A nanobody against anthranilate synthase component II

The starting design is a nanobody that lays its CDR2 and CDR3 loops, and part of its framework, across strands and loops of bacterial anthranilate synthase component II.

Target: MDLSPRCKLHTALLIDNYDSFVHNLARLIRECGFQTDVRRNDALSLDAIAAMQPSHIVLSPGPCTPDDAGITLDVIRRFSGCIPLLGVCLGHQAIAQAFGARIKRATPPMHGRASLIMHDGQGIFRNIPTPFKAARYHSLAVSRDDLPDCLTISATSMDGEIMGLQHRELPVTGVQFHPESILTSHGHALLQNFLEVRPQSSV

Starting binder: EVQLVESGGGLVQPGRSLTLSCAASGFSIRNYALGWYRQAPGKQRELVAAINSYNPNQADSVKGRFTISRDNAKNSIYLQMNSLRPEDTALYYCAALNISRIEYYWGQGTQVTVSS

Here is the predicted structure of the unmutated complex.
Amino acid sequence: MDLSPRCKLHTALLIDNYDSFVHNLARLIRECGFQTDVRRNDALSLDAIAAMQPSHIVLSPGPCTPDDAGITLDVIRRFSGCIPLLGVCLGHQAIAQAFGARIKRATPPMHGRASLIMHDGQGIFRNIPTPFKAARYHSLAVSRDDLPDCLTISATSMDGEIMGLQHRELPVTGVQFHPESILTSHGHALLQNFLEVRPQSSV
Amino acid sequence: EVQLVESGGGLVQPGRSLTLSCAASGFSIRNYALGWYRQAPGKQRELVAAINSYNPNQADSVKGRFTISRDNAKNSIYLQMNSLRPEDTALYYCAALNISRIEYYWGQGTQVTVSS
């Protein structure tokens, strides 16, 4: 029985893109003081999500491409501007794609290595040291070519790949790296910064 | 037209100090992430120190010995290196990174050699 008077205002919905790390991400969000609800990308509808009224939505890592990620692209299209969104790895790529960016192969592909991340110190990166170490597990990346004007680059790595994207107007954020990994420093602070964004667009 | 020029390198004895300078021209450093990097023979280039509006970076191997600073009025970046060791011998580069465009401006480097 949930006795919290704030259960809807402090509940993060994680859209699980069949990711082995999703429960680590959920645990980190719970350590930030939020309840979590983890649902597979093919186990619920947009109407069900709207009825749940989560305070935040997190789009998990996962295999393959954004086109293969179940409801993830539809969630972005439906809830951007209504509910704060964070995309991690595949979820980051899905956010970029939903706003018109192209997805390319990473050069080189990353197989569980830490990179130094340089960032602009804004949004989720406020009060995060630059650079910081973050884990990367990805063969795909967001292309810099013809990046939509509504997205700005907020972080990069030494190899020149996009590591962070922020929508210029909406509370929609993506990171290519894995905040939930033990190889990532400051993952808790990054998630806390995201979770401090309130769903004010319902006004 | 865009240029970063390092200076202040040279031969120093272990335990001594050295200040590297980096003069930028053709752009303002004010809105850039700034860093010093080094590359020793046979090794990959590594970040030594970085600075933005939040916190100075520290690389574990040089923590507490090297300090980056900036002077926006002089359009210059500095690296104070203290307690130098032979393993600090490398070619040192400054760099300015525009995060929103992922554009690096690199200097040509200045050699630091620490030898007894």
């Amino acid at each position: 029985m949930d006795l919290s008077p704030r259960c809807k205002l402090h509940t993060a919905l994680l859209i699980d893109n069949y990711d082995s790390f999703v429960h680590n991400l959920a645990r980190l969000i719970r350590e930030c003081g939020f309840q979590t609800d983890v649902r597979r990308n093919d186990a619920l509808s947009l109407d069900a999500i709207a009825a749940m009224q989560p305070s935040h939505i997190v789009l998990s890592p996962g295999p393959c491409t954004p086109d293969d990620a179940g409801i993830t692209l539809d969630v972005i299209r439906r809830f951007s501007g209504c509910i704060p969104l964070l995309g991690v790895c595949l979820g980051h790529q899905a956010i970029a794609q939903a706003f018109g960016a192209r997805i390319k192969r990473a050069t080189p592909p990353m197989h569980g290595r830490a990179s130094l991340i340089m960032h602009d110190g804004q949004g989720i990166f406020r009060n995060i040291p630059t650079p910081f170490k973050a884990a990367r597990y990805h063969s795909l990346a967001v292309s810099r070519d013809d990046l939509p004007d509504c997205l700005t680059i907020s972080a990069t790595s030494m190899d020149g790949e996009i590591m962070g994207l922020q929508h210029r107007e909406l509370p929609v954020t993506g990171v290519q790296f894995h905040p939930e990994s033990i190889l990532t420093s400051h993952g808790h602070a990054l998630l806390q910064n995201f979770l401090e964004v309130r769903p004010q667009s319902s006004v | 037209e865009v240029q970063l020029v390092e200076s202040g390198g040279g031969l120093v004895q272990p335990g001594r100090s050295l200040t590297l300078s980096c003069a930028a021209s053709g752009f303002s450093i004010r809105n850039y992430a700034l860093g010093w990097y080094r590359q020793a023979p046979g090794k990959q280039r590594e970040l030594v120190a970085a600075i933005n509006s939040y916190n100075p970076n520290q690389a574990d191997s040089v923590k507490g010995r090297f300090t980056i600073s900036r002077d926006n009025a002089k359009n210059s970046i500095y690296l104070q290196m203290n307690s130098l060791r032979p393993e600090d011998t490398a070619l040192y580069y400054c760099a300015a990174l525009n995060i929103s465009r992922i554009e690096y401006y690199w200097g040509q480097g200045t050699q630091v050699t620490v030898s007894s």

Numbering is sequential along each chain rather than by an antibody scheme. In CDR3, I102 lies against target R144, I153, T156, G160 and I162, while I99 meets target M118, H119, D120, I153 and S154. Binder A50 and L97 also touch target M118, and framework Y37 rests on target M158. All structures and substitution effects here come from computation, not measurement.

1. Bearing the I102->W substitution, the binder is predicted to bind less strongly. Tryptophan keeps the backbone hydrogen bond to target R144 but leaves G160 and I162 and reaches toward M118, H119 and D120. The pose shifts, and binder I99 loses target M118 and H119, suggesting that the ring is too bulky for isoleucine's place.

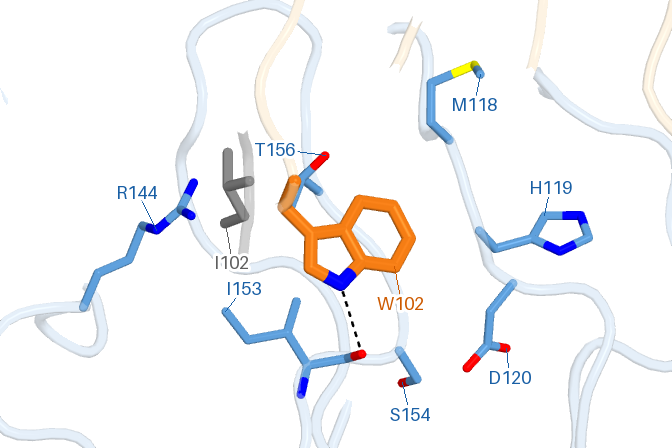
I102->W near target M118, R144 and I153, with the old side chain gray, the new one orange and target residues blue. In every panel, a dashed line is a polar contact in that particular model; the text counts only contacts that most of the models share.

2. Compared with the incumbent, still the starting design, the mutant carrying A50->L, Y54->R and Y104->F shows a large loss of predicted affinity. No reliable pose emerges. Both tyrosines only graze the target, whereas A50 sits against target M118, so crowding by leucine is plausible, though no single substitution can be blamed.

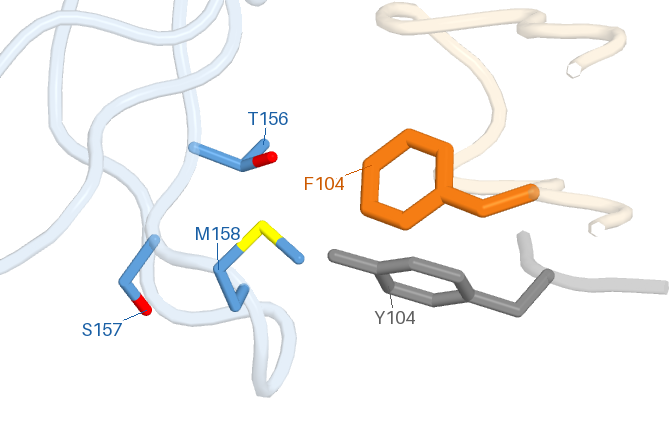
Y104->F beside target T156, S157 and M158.

3. Carrying I99->V, the binder is expected to attach far less firmly. Isoleucine spans the target's M118 and I153 strands, and with valine, one carbon smaller, the binder cannot be placed with confidence. The contacts alone do not explain so large an effect.

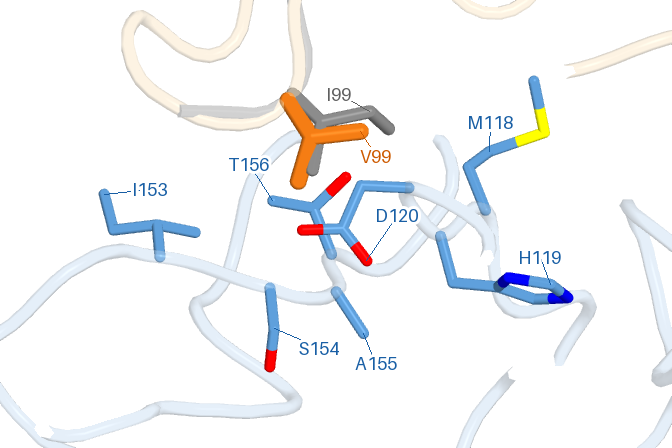
I99->V among target M118, H119, D120 and I153.

4. Relative to the incumbent, I102->Q makes the nanobody a far poorer predicted binder. Its position on the target becomes uncertain. Glutamine brings a polar amide to a spot lined partly by target I153 and I162, where it would probably shed water without finding good hydrogen bonds in return.

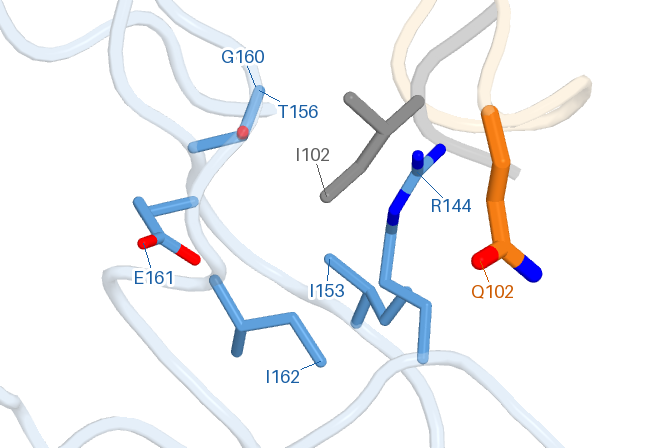
I102->Q with target R144, I153, T156 and I162.

5. With the N57->G substitution, the binder is modelled to bind more strongly. Asparagine only brushes target T130 and P131, and glycine makes no lasting contact here, but framework L47 gains target M158. Removing the side chain may let CDR2 settle more comfortably. This mutant becomes the incumbent.

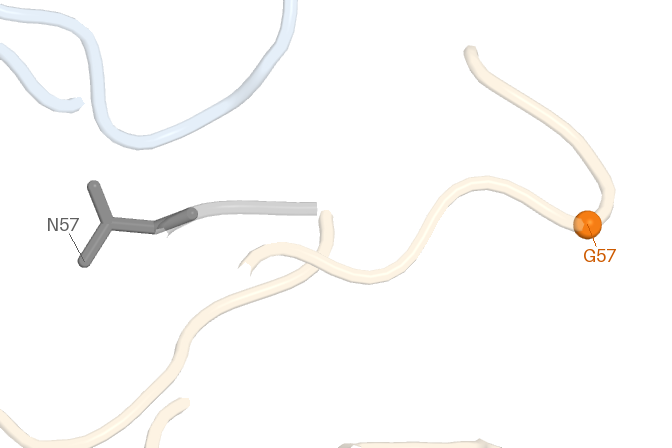
N57->G, with the old binder laid onto the new pose and no target residue near enough to draw.

6. Against the incumbent, the binder carrying I102->D shows a steep drop in computed affinity. No dependable pose remains. Although target R144 is nearby, aspartate would put a charge where isoleucine covers target I153 and I162, and burying that charge is likely to be costly.

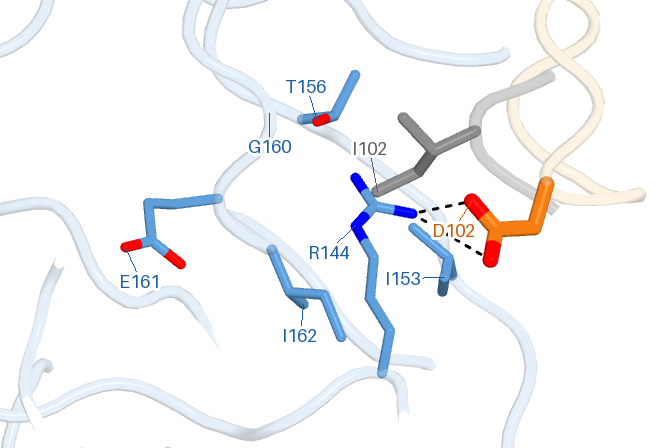
I102->D with target R144, I153, E161 and I162.

7. Carrying I99->L, the binder is predicted to hold the target much less firmly. Isoleucine's packing across target M118 and I153 gives way to an unresolved complex. Leucine has the same size and similar hydrophobicity but branches one carbon farther from the backbone, so shape seems to matter here.

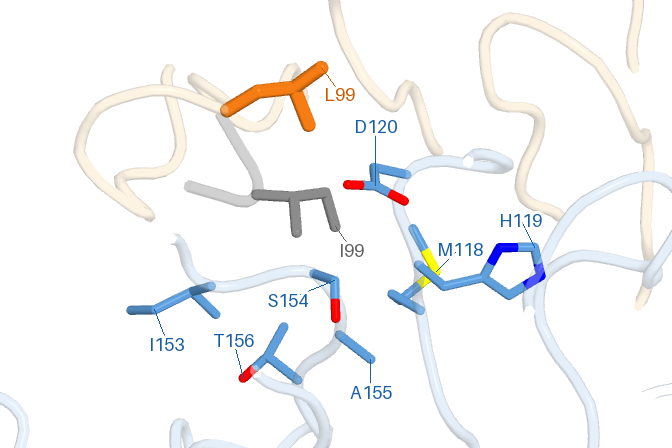
I99->L laid onto the earlier design's pose, near target M118, H119 and I153.

8. Together, N55->L, L97->G and S100->E make a much poorer predicted binder than the incumbent. The mutant has no trustworthy pose. In the incumbent, N55 hydrogen-bonds to the backbone of target N127, L97 leans on target M118, and S100 skims target T152 and I153. Lost bonding, lost packing or the added negative charge could each contribute.

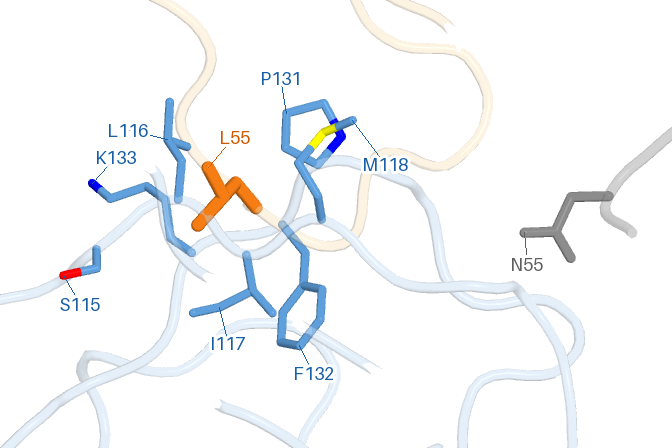
N55->L laid onto the earlier design's pose, with target L116, M118, P131 and K133.

9. Bearing Q58->E, the binder has about the same predicted binding strength. Neither side chain keeps in contact with the target, which probably explains why the new charge matters little. The incumbent retains Q58.

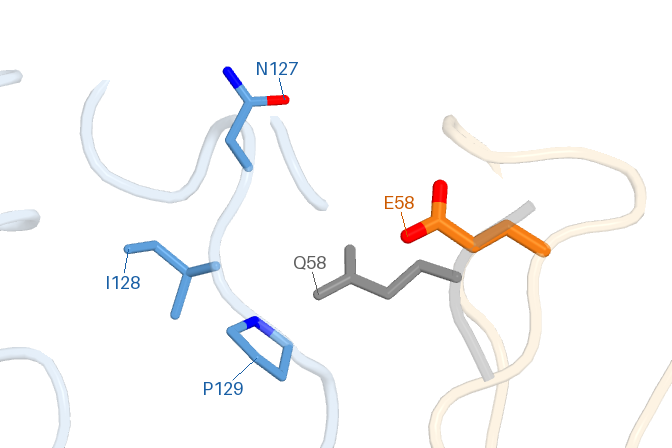
Q58->E with target N127, I128 and P129.

10. The binder carrying I99->V, now alongside G57, shows essentially no change in computed affinity from the incumbent. Valine gives up target M118 and picks up A155, while binder L47 loses target M158. The same substitution is very costly in mutant 3, so its effect depends on the background: G57 may steady the interface enough to tolerate it. The incumbent keeps I99.

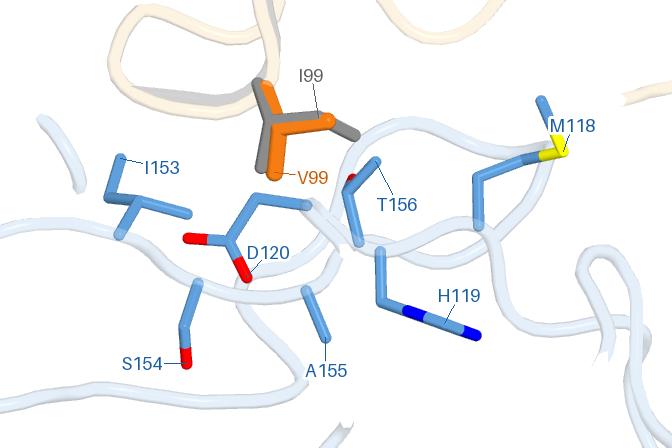
I99->V among target M118, H119, I153 and A155.

11. Carrying A33->I, the binder is expected to attach more firmly. In CDR1, alanine hardly reaches target M118 and H119, whereas isoleucine presses against H119. Meanwhile, binder I99 trades target M118, H119 and D120 for A155 and T156. The larger side chain appears to fill a gap, leaving each isoleucine its own strand to cover. This mutant is the new incumbent.

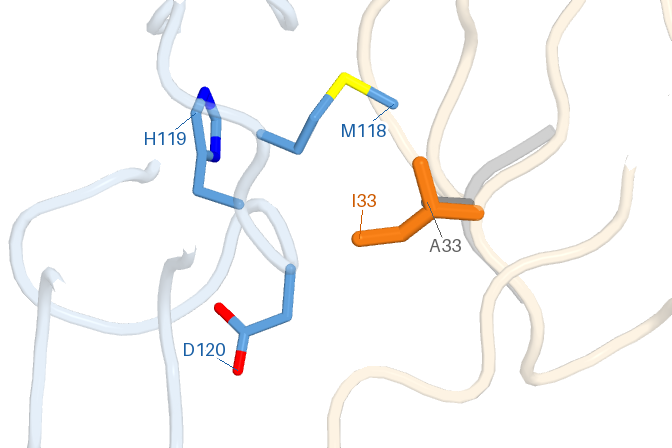
A33->I beside target M118, H119 and D120.

12. Relative to the incumbent, N55->Y gives a roughly equivalent predicted binder. Asparagine touches target N127 and I128, and tyrosine adds target G121 and R126, plus hydrogen bonds to N127. The extra contacts bring no clear benefit, perhaps because they replace equally good ones with water. N55 stays.

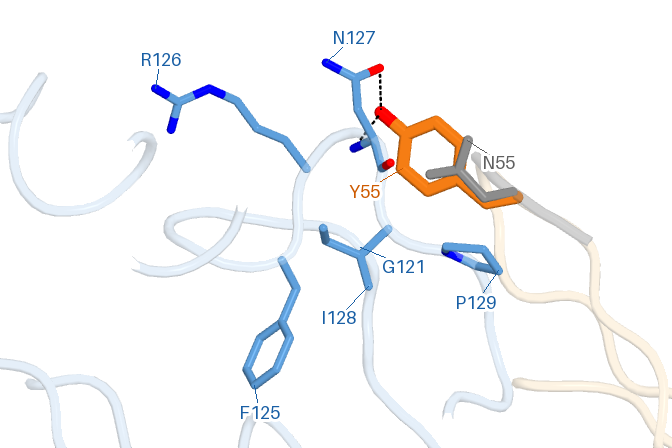
N55->Y near target G121, R126, N127 and I128.

13. Bearing I51->V, S53->N and S100->R, the binder is modelled to bind more strongly. Position 51 still only grazes target T130, and position 53 still has no regular partner. Where serine scarcely meets target I153, arginine hydrogen-bonds to its backbone, lies against target T152 and forms a salt bridge with target D120. That long, positive side chain suits the site, but its effect cannot be separated from the other substitutions. All three enter the incumbent.

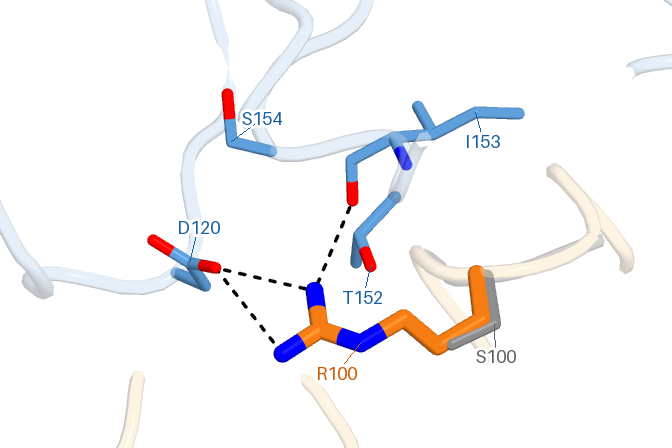
S100->R with target D120, T152, I153 and S154.

14. Compared with the incumbent, the mutant carrying I33->V, V51->A and Y54->V shows a loss of predicted affinity. Packing fades to a light touch both between position 33 and target M118 and H119, and between position 54 and target G121 and Q122. Position 51 remains marginal. Shorter side chains probably leave gaps, though their individual shares are unknown, and none is kept.

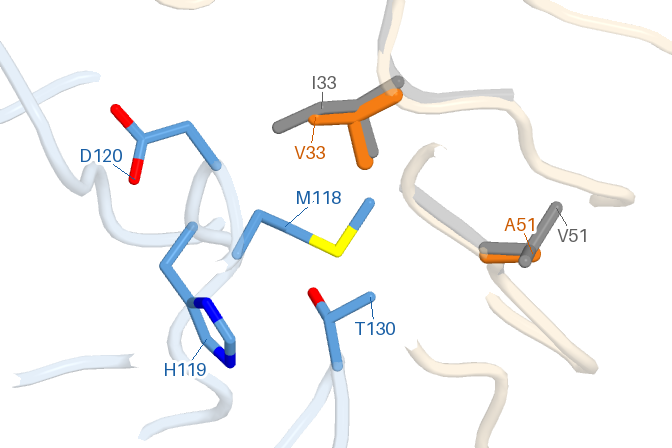
I33->V and V51->A near target M118, H119, D120 and T130.

15. Carrying N52->F, the binder is expected to attach less firmly. Asparagine hydrogen-bonds to the backbone of target H119 and touches D120 and T130, while phenylalanine retains only D120. Binder A50 also loses target M118, and binder Y54 loses target G121 and Q122. The ring cannot supply that hydrogen bond and may push its neighbours away, so N52 stays.

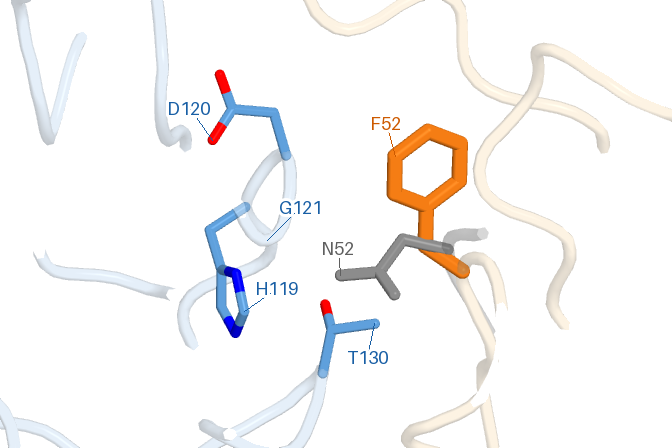
N52->F beside target H119, D120, G121 and T130.

The best design overall is mutant 13, which carries A33->I, I51->V, S53->N, N57->G and S100->R. It is predicted to bind far better than the start, and its interface is modelled with confidence.

Final binder: EVQLVESGGGLVQPGRSLTLSCAASGFSIRNYILGWYRQAPGKQRELVAAVNNYNPGQADSVKGRFTISRDNAKNSIYLQMNSLRPEDTALYYCAALNIRRIEYYWGQGTQVTVSS

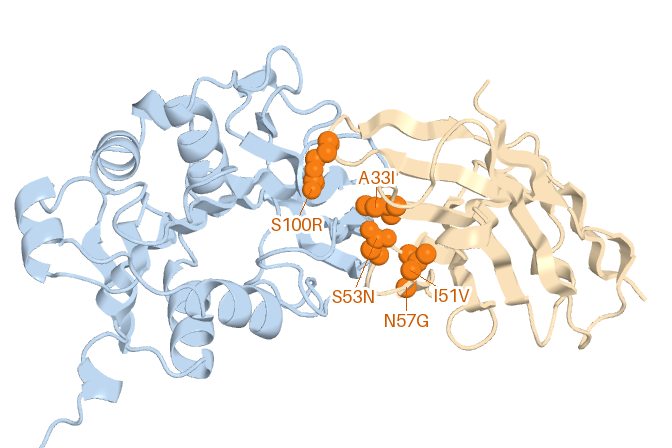
The whole final complex, with the target pale blue, the binder pale orange and side chains that differ from the start as orange spheres.

Against this target, the predictions favor closely fitted hydrophobic side chains over the strands: binder I33 on target M118 and H119, binder I99 along target I153 to T156, and binder I102 against target I153 and I162. Binder A50 and L97 add cover for target M118, while framework Y37 and L47 cover target M158.

Around this core they favor well-placed polar partners: binder N52 for the backbone of target H119 and, less certainly, binder R100 for target D120. Glycine is preferred to asparagine at binder position 57, where the final design makes a backbone hydrogen bond with target T130.

The predictions disfavor polar, acidic or very bulky residues at binder position 102, leucine at 99 and phenylalanine at 52. Valine at 99 is tolerated only in the background containing G57, and shortening positions 33, 51 and 54 together is best avoided.